# Substitutions in a minibinder against a Corynebacterium YbjN domain-containing protein

The target was a YbjN domain-containing protein from Corynebacterium, possibly a single domain of it: MQQLQPLSLDRLRKLFDKRGWEYREPTQYNSLITAFTGIGFEMKLVDSSLHFVSTVSVDDVDVSRFDEVLTWCEDYNNTHAFPSLVAMKDEKRNVSALGVAYVMPGFWKYSDQQFADHVSSAIHGITTSVRDFLSTFAPSALERLGTPPSEEK

The starting design was a 91-residue minibinder: NEFFDLSDEELVEALKDYAASTMKGFKKPYKKSGYDADEFLEIFIKKAIPIFIMSLGDASDEEKEEFADLMEDIFDEYYDEIKDFFKEAFN

Backbone model:
């Protein structure tokens, strides 16, 4: 289909159903929640833009390492086109955490191919950045995620 | 390519729309980050160009470069307006 359409969660549901990807729809939010290779994603429409968000908070990365994480995020953001990385403190757990985002602009409409390309870029980019973060700061947590599924399409 | 027909005003409005949505979705991470507002905004502003380029679809590498140059010109002329809009939306 070459017709241009606005962003919507229904387009995400249709794409995920077509790909056989599992997801949940929380009752309190208008969002989809999924995971790829153990990395959790929340996808939601904010105004007209589609947000892909992952948050990584593991005990291995103590809050005392925050300046290291901050510097790493700044370098990553300066050397990668996307996603956007934010260093965060989780004061309840005394850890340094990573917030990762890809925001698909809602100002204009997209073909199904353009939509799928953005979704693929968001998932791949976020997954890559999270795995790079864990490789650097918490390799034991990376090992618990396992190997990315090579048989997935 | 329909994106090459966009006016400067339309591109500024697209950036403002992106900013407003980003701010609403990321206000909580900002408060946990330890960044000041200028630092936090730079993280997202730098990503607008490559993400907007992905919206060009099947454009050639040359067309994408022309669009990136256009977006840099828009940033050069309108950056303070866009930055102030981001900062107001945060606070």
């Amino acid at each position: 289909m070459q017709q241009l359409q606005p962003l919507s969660l229904d387009r995400l549901r249709k794409l995920f159903d077509k790909r056989g990807w599992e997801y949940r729809e929380p009752t309190q939010y208008n969002s989809l929640i999924t995971a790829f290779t153990g990395i959790g994603f929340e996808m939601k429409l904010v105004d007209s833009s589609l947000h892909f968000v992952s948050t990584v908070s593991v005990d291995d990365v103590d809050v005392s390492r925050f300046d290291e994480v901050l510097t790493w995020c700044e370098d990553y953001n300066n050397t990668h086109a996307f996603p956007s990385l934010v260093a965060m403190k989780d004061e309840k757990r005394n850890v340094s955490a990573l917030g990762v985002a890809y925001v698909m602009p809602g100002f204009w409409k997209y073909s199904d191919q353009q939509f799928a390309d953005h979704v693929s870029s968001a998932i791949h980019g976020i997954t890559t950045s999270v795995r790079d973060f864990l490789s650097t700061f918490a390799p034991s947590a990376l090992e618990r995620l396992g190997t990315p599924p090579s048989e997935e399409k | 390519n329909e994106f090459f027909d966009l006016s400067d005003e339309e591109l500024v409005e697209a950036l403002k729309d992106y900013a407003a949505s980003t701010m609403k979705g990321f206000k909580k991470p900002y408060k946990k980050s330890g960044y000041d507002a200028d630092e936090f905004l730079e993280i997202f502003i730098k990503k607008a160009i490559p993400i907007f380029i992905m919206s060009l679809g099947d454009a050639s590498d040359e067309e994408k470069e022309e669009f990136a140059d256009l977006m840099e010109d828009i940033f050069d002329e309108y950056y303070d307006e866009i930055k102030d809009f981001f900062k107001e939306a945060f606070n």

The site spanned target strands bearing H51, V53, S84, V86, M88 and V103, neighbouring helices, and loops that presented F82, P105, F107 and W108. The binder met it mainly with its first two helices. All structures and binding changes described here were computed by structure prediction, and none was measured. Each variant was built on and compared with the reference, the best design up to that point.

## F3->V + A14->G + P50->A

F3->V + A14->G + P50->A left the predicted interaction with the target about the same. In the binder's N-terminal loop, valine took over the phenylalanine's contact with target W108. Glycine in helix 1 gave up most of the contact with target F107, while alanine in helix 2 still met target A81. Binder L6 and F52 now reached that same F107, which may have compensated for the smaller side chains. The starting design remained the reference.

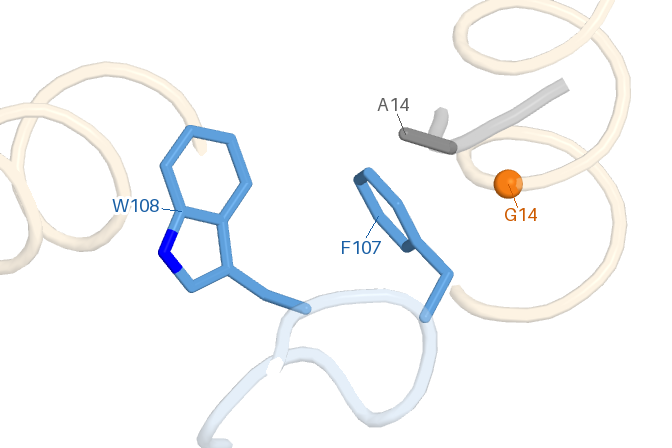
A14->G beside target F107 and W108, with the old side chain gray, the new one orange and target residues blue, as in every close-up. The close-ups each come from a single predicted structure, whose polar contacts are dashed; only those that persist from model to model count as bonds in the text.

## E10->V + F44->D + I51->V

With E10->V + F44->D + I51->V, the binder was predicted to grip the target far less well. V10 in helix 1 improved the contact with target F107, but helix 2 lost ground. Its F44 had covered target S84 and V86, whereas aspartate only grazed the serine. V51 kept target P105 but no longer reached target Y102. Replacing an aromatic ring with a charge over a largely nonpolar patch was a plausible cost, though not separable from the others. The variant was dropped.

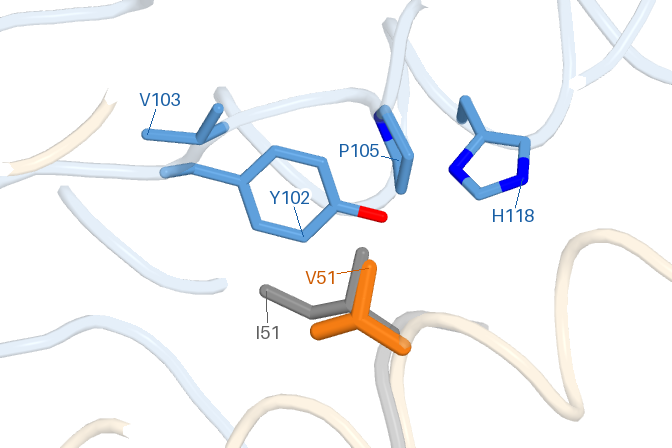
I51->V with target Y102, V103, P105 and H118.

## F3->L + K46->F

The predicted outcome of F3->L + K46->F was a large gain in binding. Leucine preserved the nonpolar contact with target W108. Nearby, binder E2 gained a hydrogen bond to the backbone of target K109, and binder L6 and D17 settled against target F107, although binder S55 lost its hydrogen bonds to target W108 and Y110.

Position 46, in helix 2, had no lasting target contact as either lysine or phenylalanine, so any effect there was probably indirect. Neither substitution could take sole credit, and both were carried into the new reference.

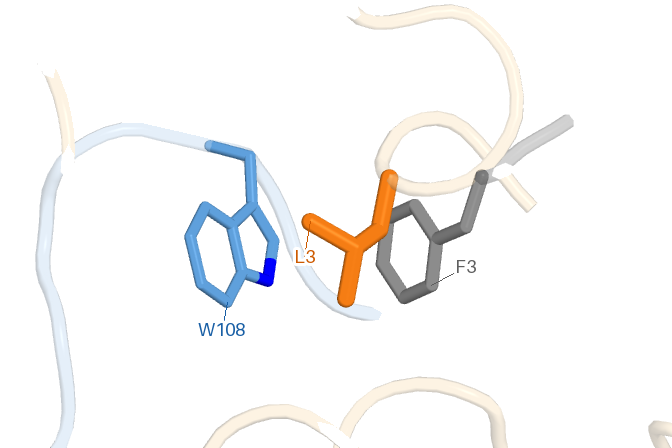
F3->L beside target W108.

## E2->L + A14->L + I51->L

E2->L + A14->L + I51->L likely made a looser binder than the reference. E2 had lain against target L4, W108 and K109, and leucine lost these contacts along with the hydrogen bond. L14 still met target F107, but binder L6 and E13 no longer did, suggesting that the extra bulk displaced its neighbours. L51 retained target F82 and Y102 but missed P105, a reminder that leucine and isoleucine fill space differently. None was kept.

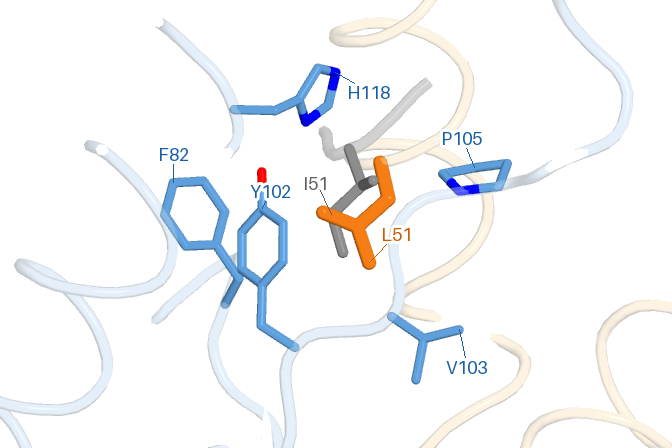
I51->L with target F82, Y102, V103, P105 and H118.

## P29->D + F44->H + P50->S

P29->D + F44->H + P50->S greatly weakened predicted binding. D29 in helix 1 and S50 still touched target M88 and A81 respectively, but now set polar groups against nonpolar partners. F44 had covered target S84, V86 and A101, while histidine only brushed the serine. Its smaller, more polar ring appeared to be a poor stand-in for phenylalanine. The reference was unchanged.

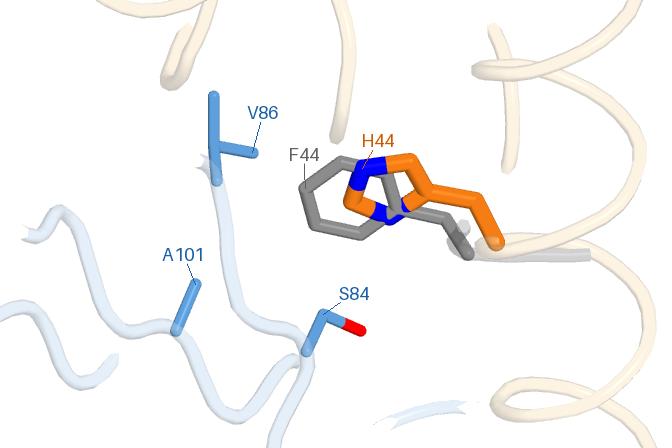
F44->H with target S84, V86 and A101.

## F40->L + F52->M

Predicted affinity for the F40->L + F52->M variant went down. Both substitutions removed a ring from helix 2. L40 lost the contact with target V86, and M52 kept target W108 but lost P105. Binder K32 also gave up its backbone hydrogen bond with target K89. Hydrophobicity alone seemed insufficient without the reach and flat face of phenylalanine, and the variant was set aside.

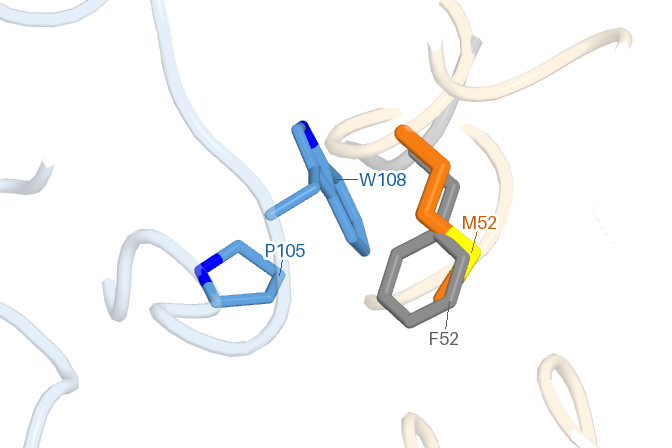
F52->M with target P105 and W108.

## L3->I + F52->E

L3->I + F52->E greatly weakened the modelled interaction. I3 still lay against target W108. E52 retained the phenylalanine's partners, target P105 and W108, and even formed a hydrogen bond to the tryptophan. That bond probably could not repay the cost of stripping water from a carboxylate in nonpolar surroundings. Neither substitution was retained.

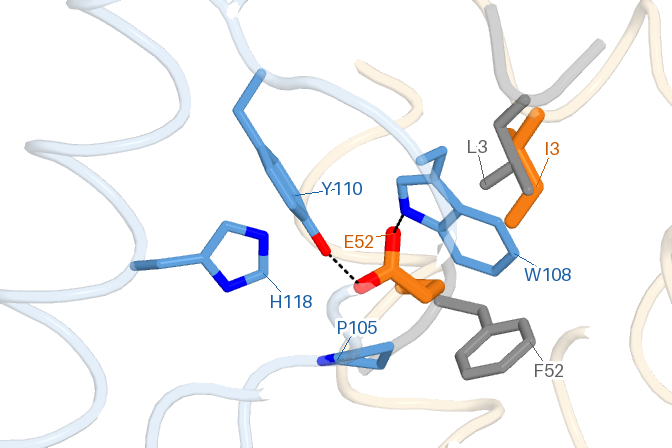
F52->E and L3->I with target P105, W108, Y110 and H118.

## A14->F + S33->V + I43->N

With A14->F + S33->V + I43->N, the predicted grip was far weaker. F14 met target F107, but binder E13 and D17 lost it, again suggesting crowding. V33, like the serine before it, only skimmed the target. In helix 2, I43 had touched target V86 and made a backbone hydrogen bond to target S84; asparagine lost both and merely grazed target N77 and N78. Binder E39 also came near the like-charged target E74. The reference stood.

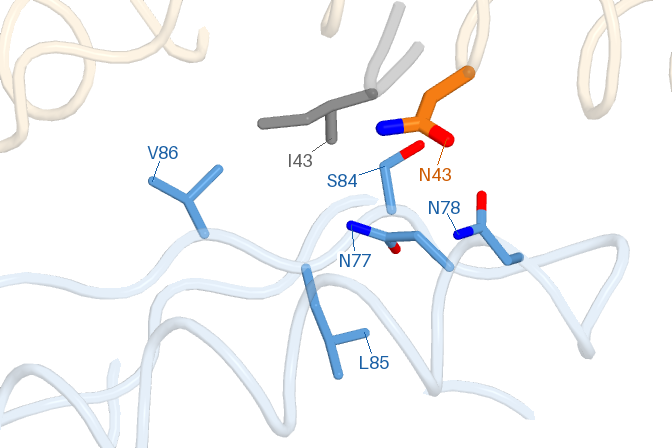
I43->N with target N77, N78, S84, L85 and V86.

## E13->T + K24->F + F44->W

The computed outcome of E13->T + K24->F + F44->W was a large loss of binding. T13 lost target F107, F24 could not replace the lysine's salt bridge with target D47, and W44 found no stable contact. The binder shifted on the target, and its S21 lost hydrogen bonds to target V46 and H51. Tryptophan may have been too large for the space that F44 occupied, though the lost salt bridge could also have mattered. The variant was discarded.

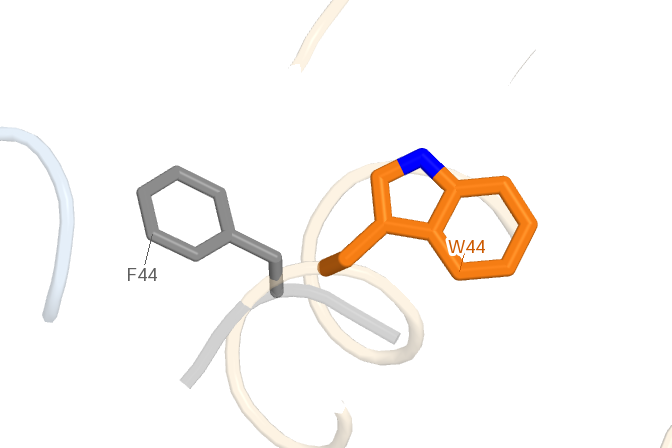
F44->W, with the old binder laid onto the new pose and no target residue close enough to be drawn.

## N1->A + F26->M

N1->A + F26->M likely made the binder neither tighter nor looser. Alanine removed only a glancing contact with target Q114. F26 in helix 1 had touched target H51, V53, A101 and V103, of which methionine kept only A101. The contacts did not explain why so much could be lost so cheaply. The reference was retained.

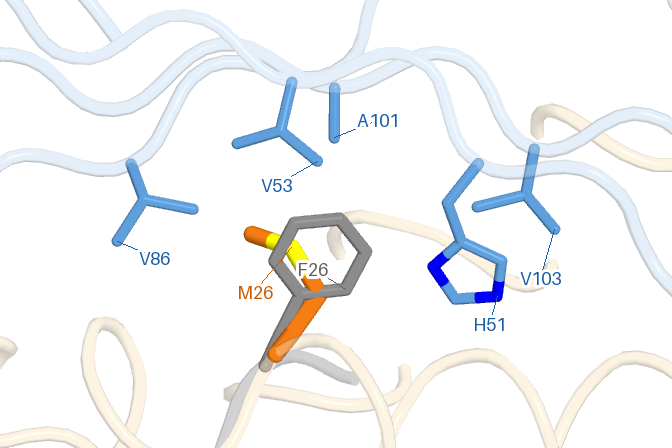
F26->M with target H51, V53, V86, A101 and V103.

## P29->L + F52->Y

P29->L + F52->Y weakened predicted binding. L29 still met target M88, and Y52 still met target P105 and W108, although binder I51 lost target F82. With so little changed at the interface, the cause was unclear; proline's backbone constraint may have been useful, or the tyrosine hydroxyl unwelcome. Neither was adopted.

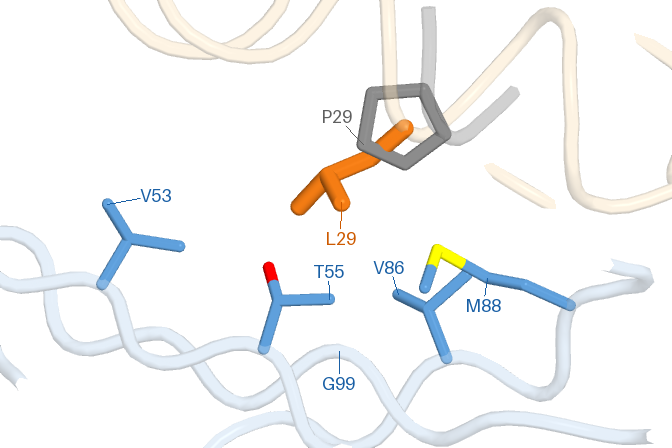
P29->L with target V53, T55, V86, M88 and G99.

## E2->V + A14->I + I51->Y

Predicted affinity for the E2->V + A14->I + I51->Y variant fell sharply. No reliable binding arrangement emerged, so the new contacts could not be read. A14 had sat against target F107, and I51 among target F82, Y102 and P105. Enlarging both could have prevented the helices from seating, but this remained conjecture. The variant was dropped.

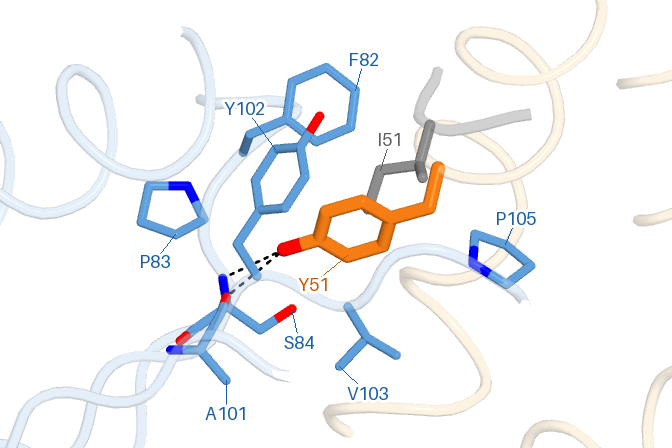
I51->Y with target F82, P83, S84, A101, Y102, V103 and P105.

## E2->H + I43->V + M54->V

E2->H + I43->V + M54->V strengthened the predicted interaction. H2 lost the glutamate's contacts, which suggested that they were dispensable. V43 gave up target V86 but kept the backbone hydrogen bond to target S84. V54, in helix 2, retained the methionine's contacts with target F82 and H118 and added D117.

Binder P50 also reached target F82, and binder A14 reached target W108. The shorter side chains may have let the binder seat more closely, although no substitution was tested alone. All three entered the new reference.

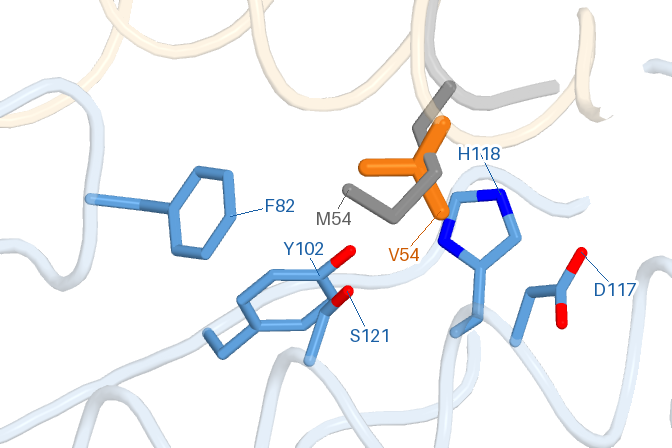
M54->V with target F82, Y102, D117, H118 and S121.

## P29->I + Y35->R

With P29->I + Y35->R, the modelled grip was weaker. I29 added target V86 to the existing contact with target M88. In the loop after helix 1, Y35 had rested against target L70 and hydrogen-bonded to target E74. Arginine made a salt bridge with that glutamate but lost the leucine. An ion pair may have been worth less here than a ring offering both nonpolar contact and a hydrogen bond. The reference stood.

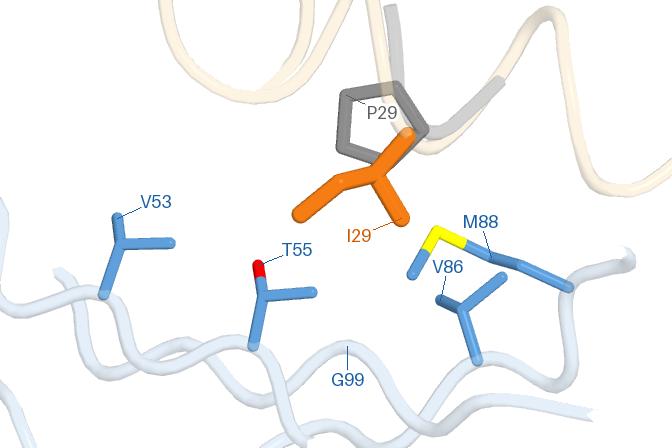
P29->I with target V53, T55, V86, M88 and G99.

## A14->V + V43->T

The expected outcome of A14->V + V43->T was a large loss of binding. V14 kept target F107 but lost W108. T43 preserved the backbone hydrogen bond to target S84 while exchanging a methyl for a hydroxyl. Further away, binder F26, Y35 and P50 lost their links to target V103, E74 and F82 respectively. Added bulk at 14 or polarity at 43 may have disturbed the whole fit, and neither was kept.

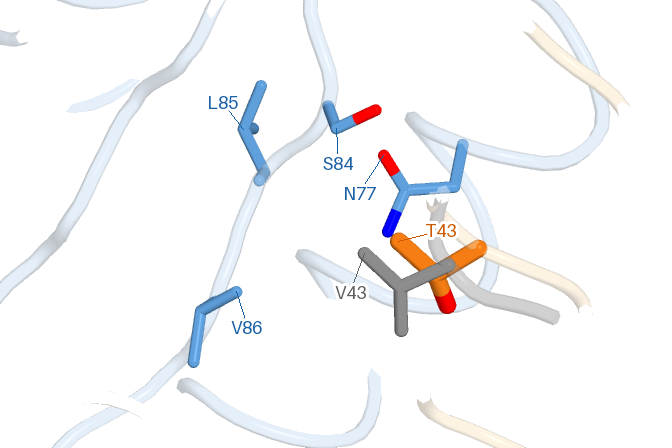
V43->T with target N77, S84, L85 and V86.

## A20->E + V54->L + A89->V

A20->E + V54->L + A89->V likely made a looser binder. E20 placed a negative charge in helix 1 near target D47, where alanine had made no contact. L54 kept target H118 but lost F82 and D117, while binder position 89, in helix 3, remained off the interface. Charge repulsion and a poorer fit at 54 were both plausible causes. The variant was set aside.

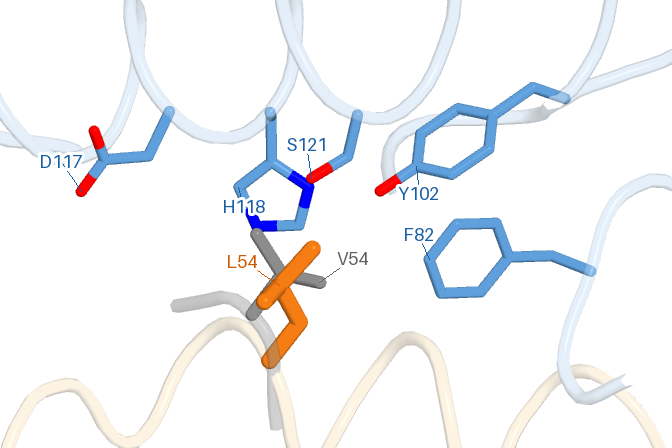
V54->L with target F82, Y102, D117, H118 and S121.

## The best design

The best design carried E2->H + F3->L + I43->V + K46->F + M54->V. It was predicted to bind far better than the start, with a confidently modelled interface.

Its sequence was: NHLFDLSDEELVEALKDYAASTMKGFKKPYKKSGYDADEFLEVFIFKAIPIFIVSLGDASDEEKEEFADLMEDIFDEYYDEIKDFFKEAFN

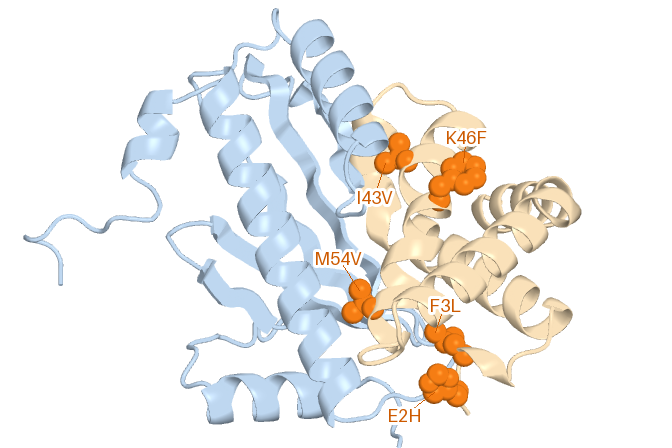
The whole final complex, with the target pale blue, the binder pale orange and the side chains that differ from the start as orange spheres.

## What the predictions favored

Because substitutions came in groups, these preferences were inferred from patterns across variants. The predictions favored a closely fitted, nonpolar face on binder helix 2: F40 and F44 over target V86, I51 among target F82, Y102 and P105, and F52 against target P105 and W108. Every variant that altered one of these fared worse. Compact valines suited binder positions 43 and 54.

Elsewhere on the binder, the predictions favored a small residue at 14 beside target F107, leucine at 3 against target W108, and proline at 29 against target M88. The best design also kept polar links from binder S21 to target V46 and H51, K24 to target D47, Y35 to target E74, K47 to the backbone of target N77 and H80, and S55 to target Q114 and H118. Binder positions 1, 2 and 26 tolerated some change.

The features to avoid were added bulk at binder position 14, polar or charged side chains at 43, 44 and 52, larger rings at 44 or a ring at 51, and negative charge near target D47.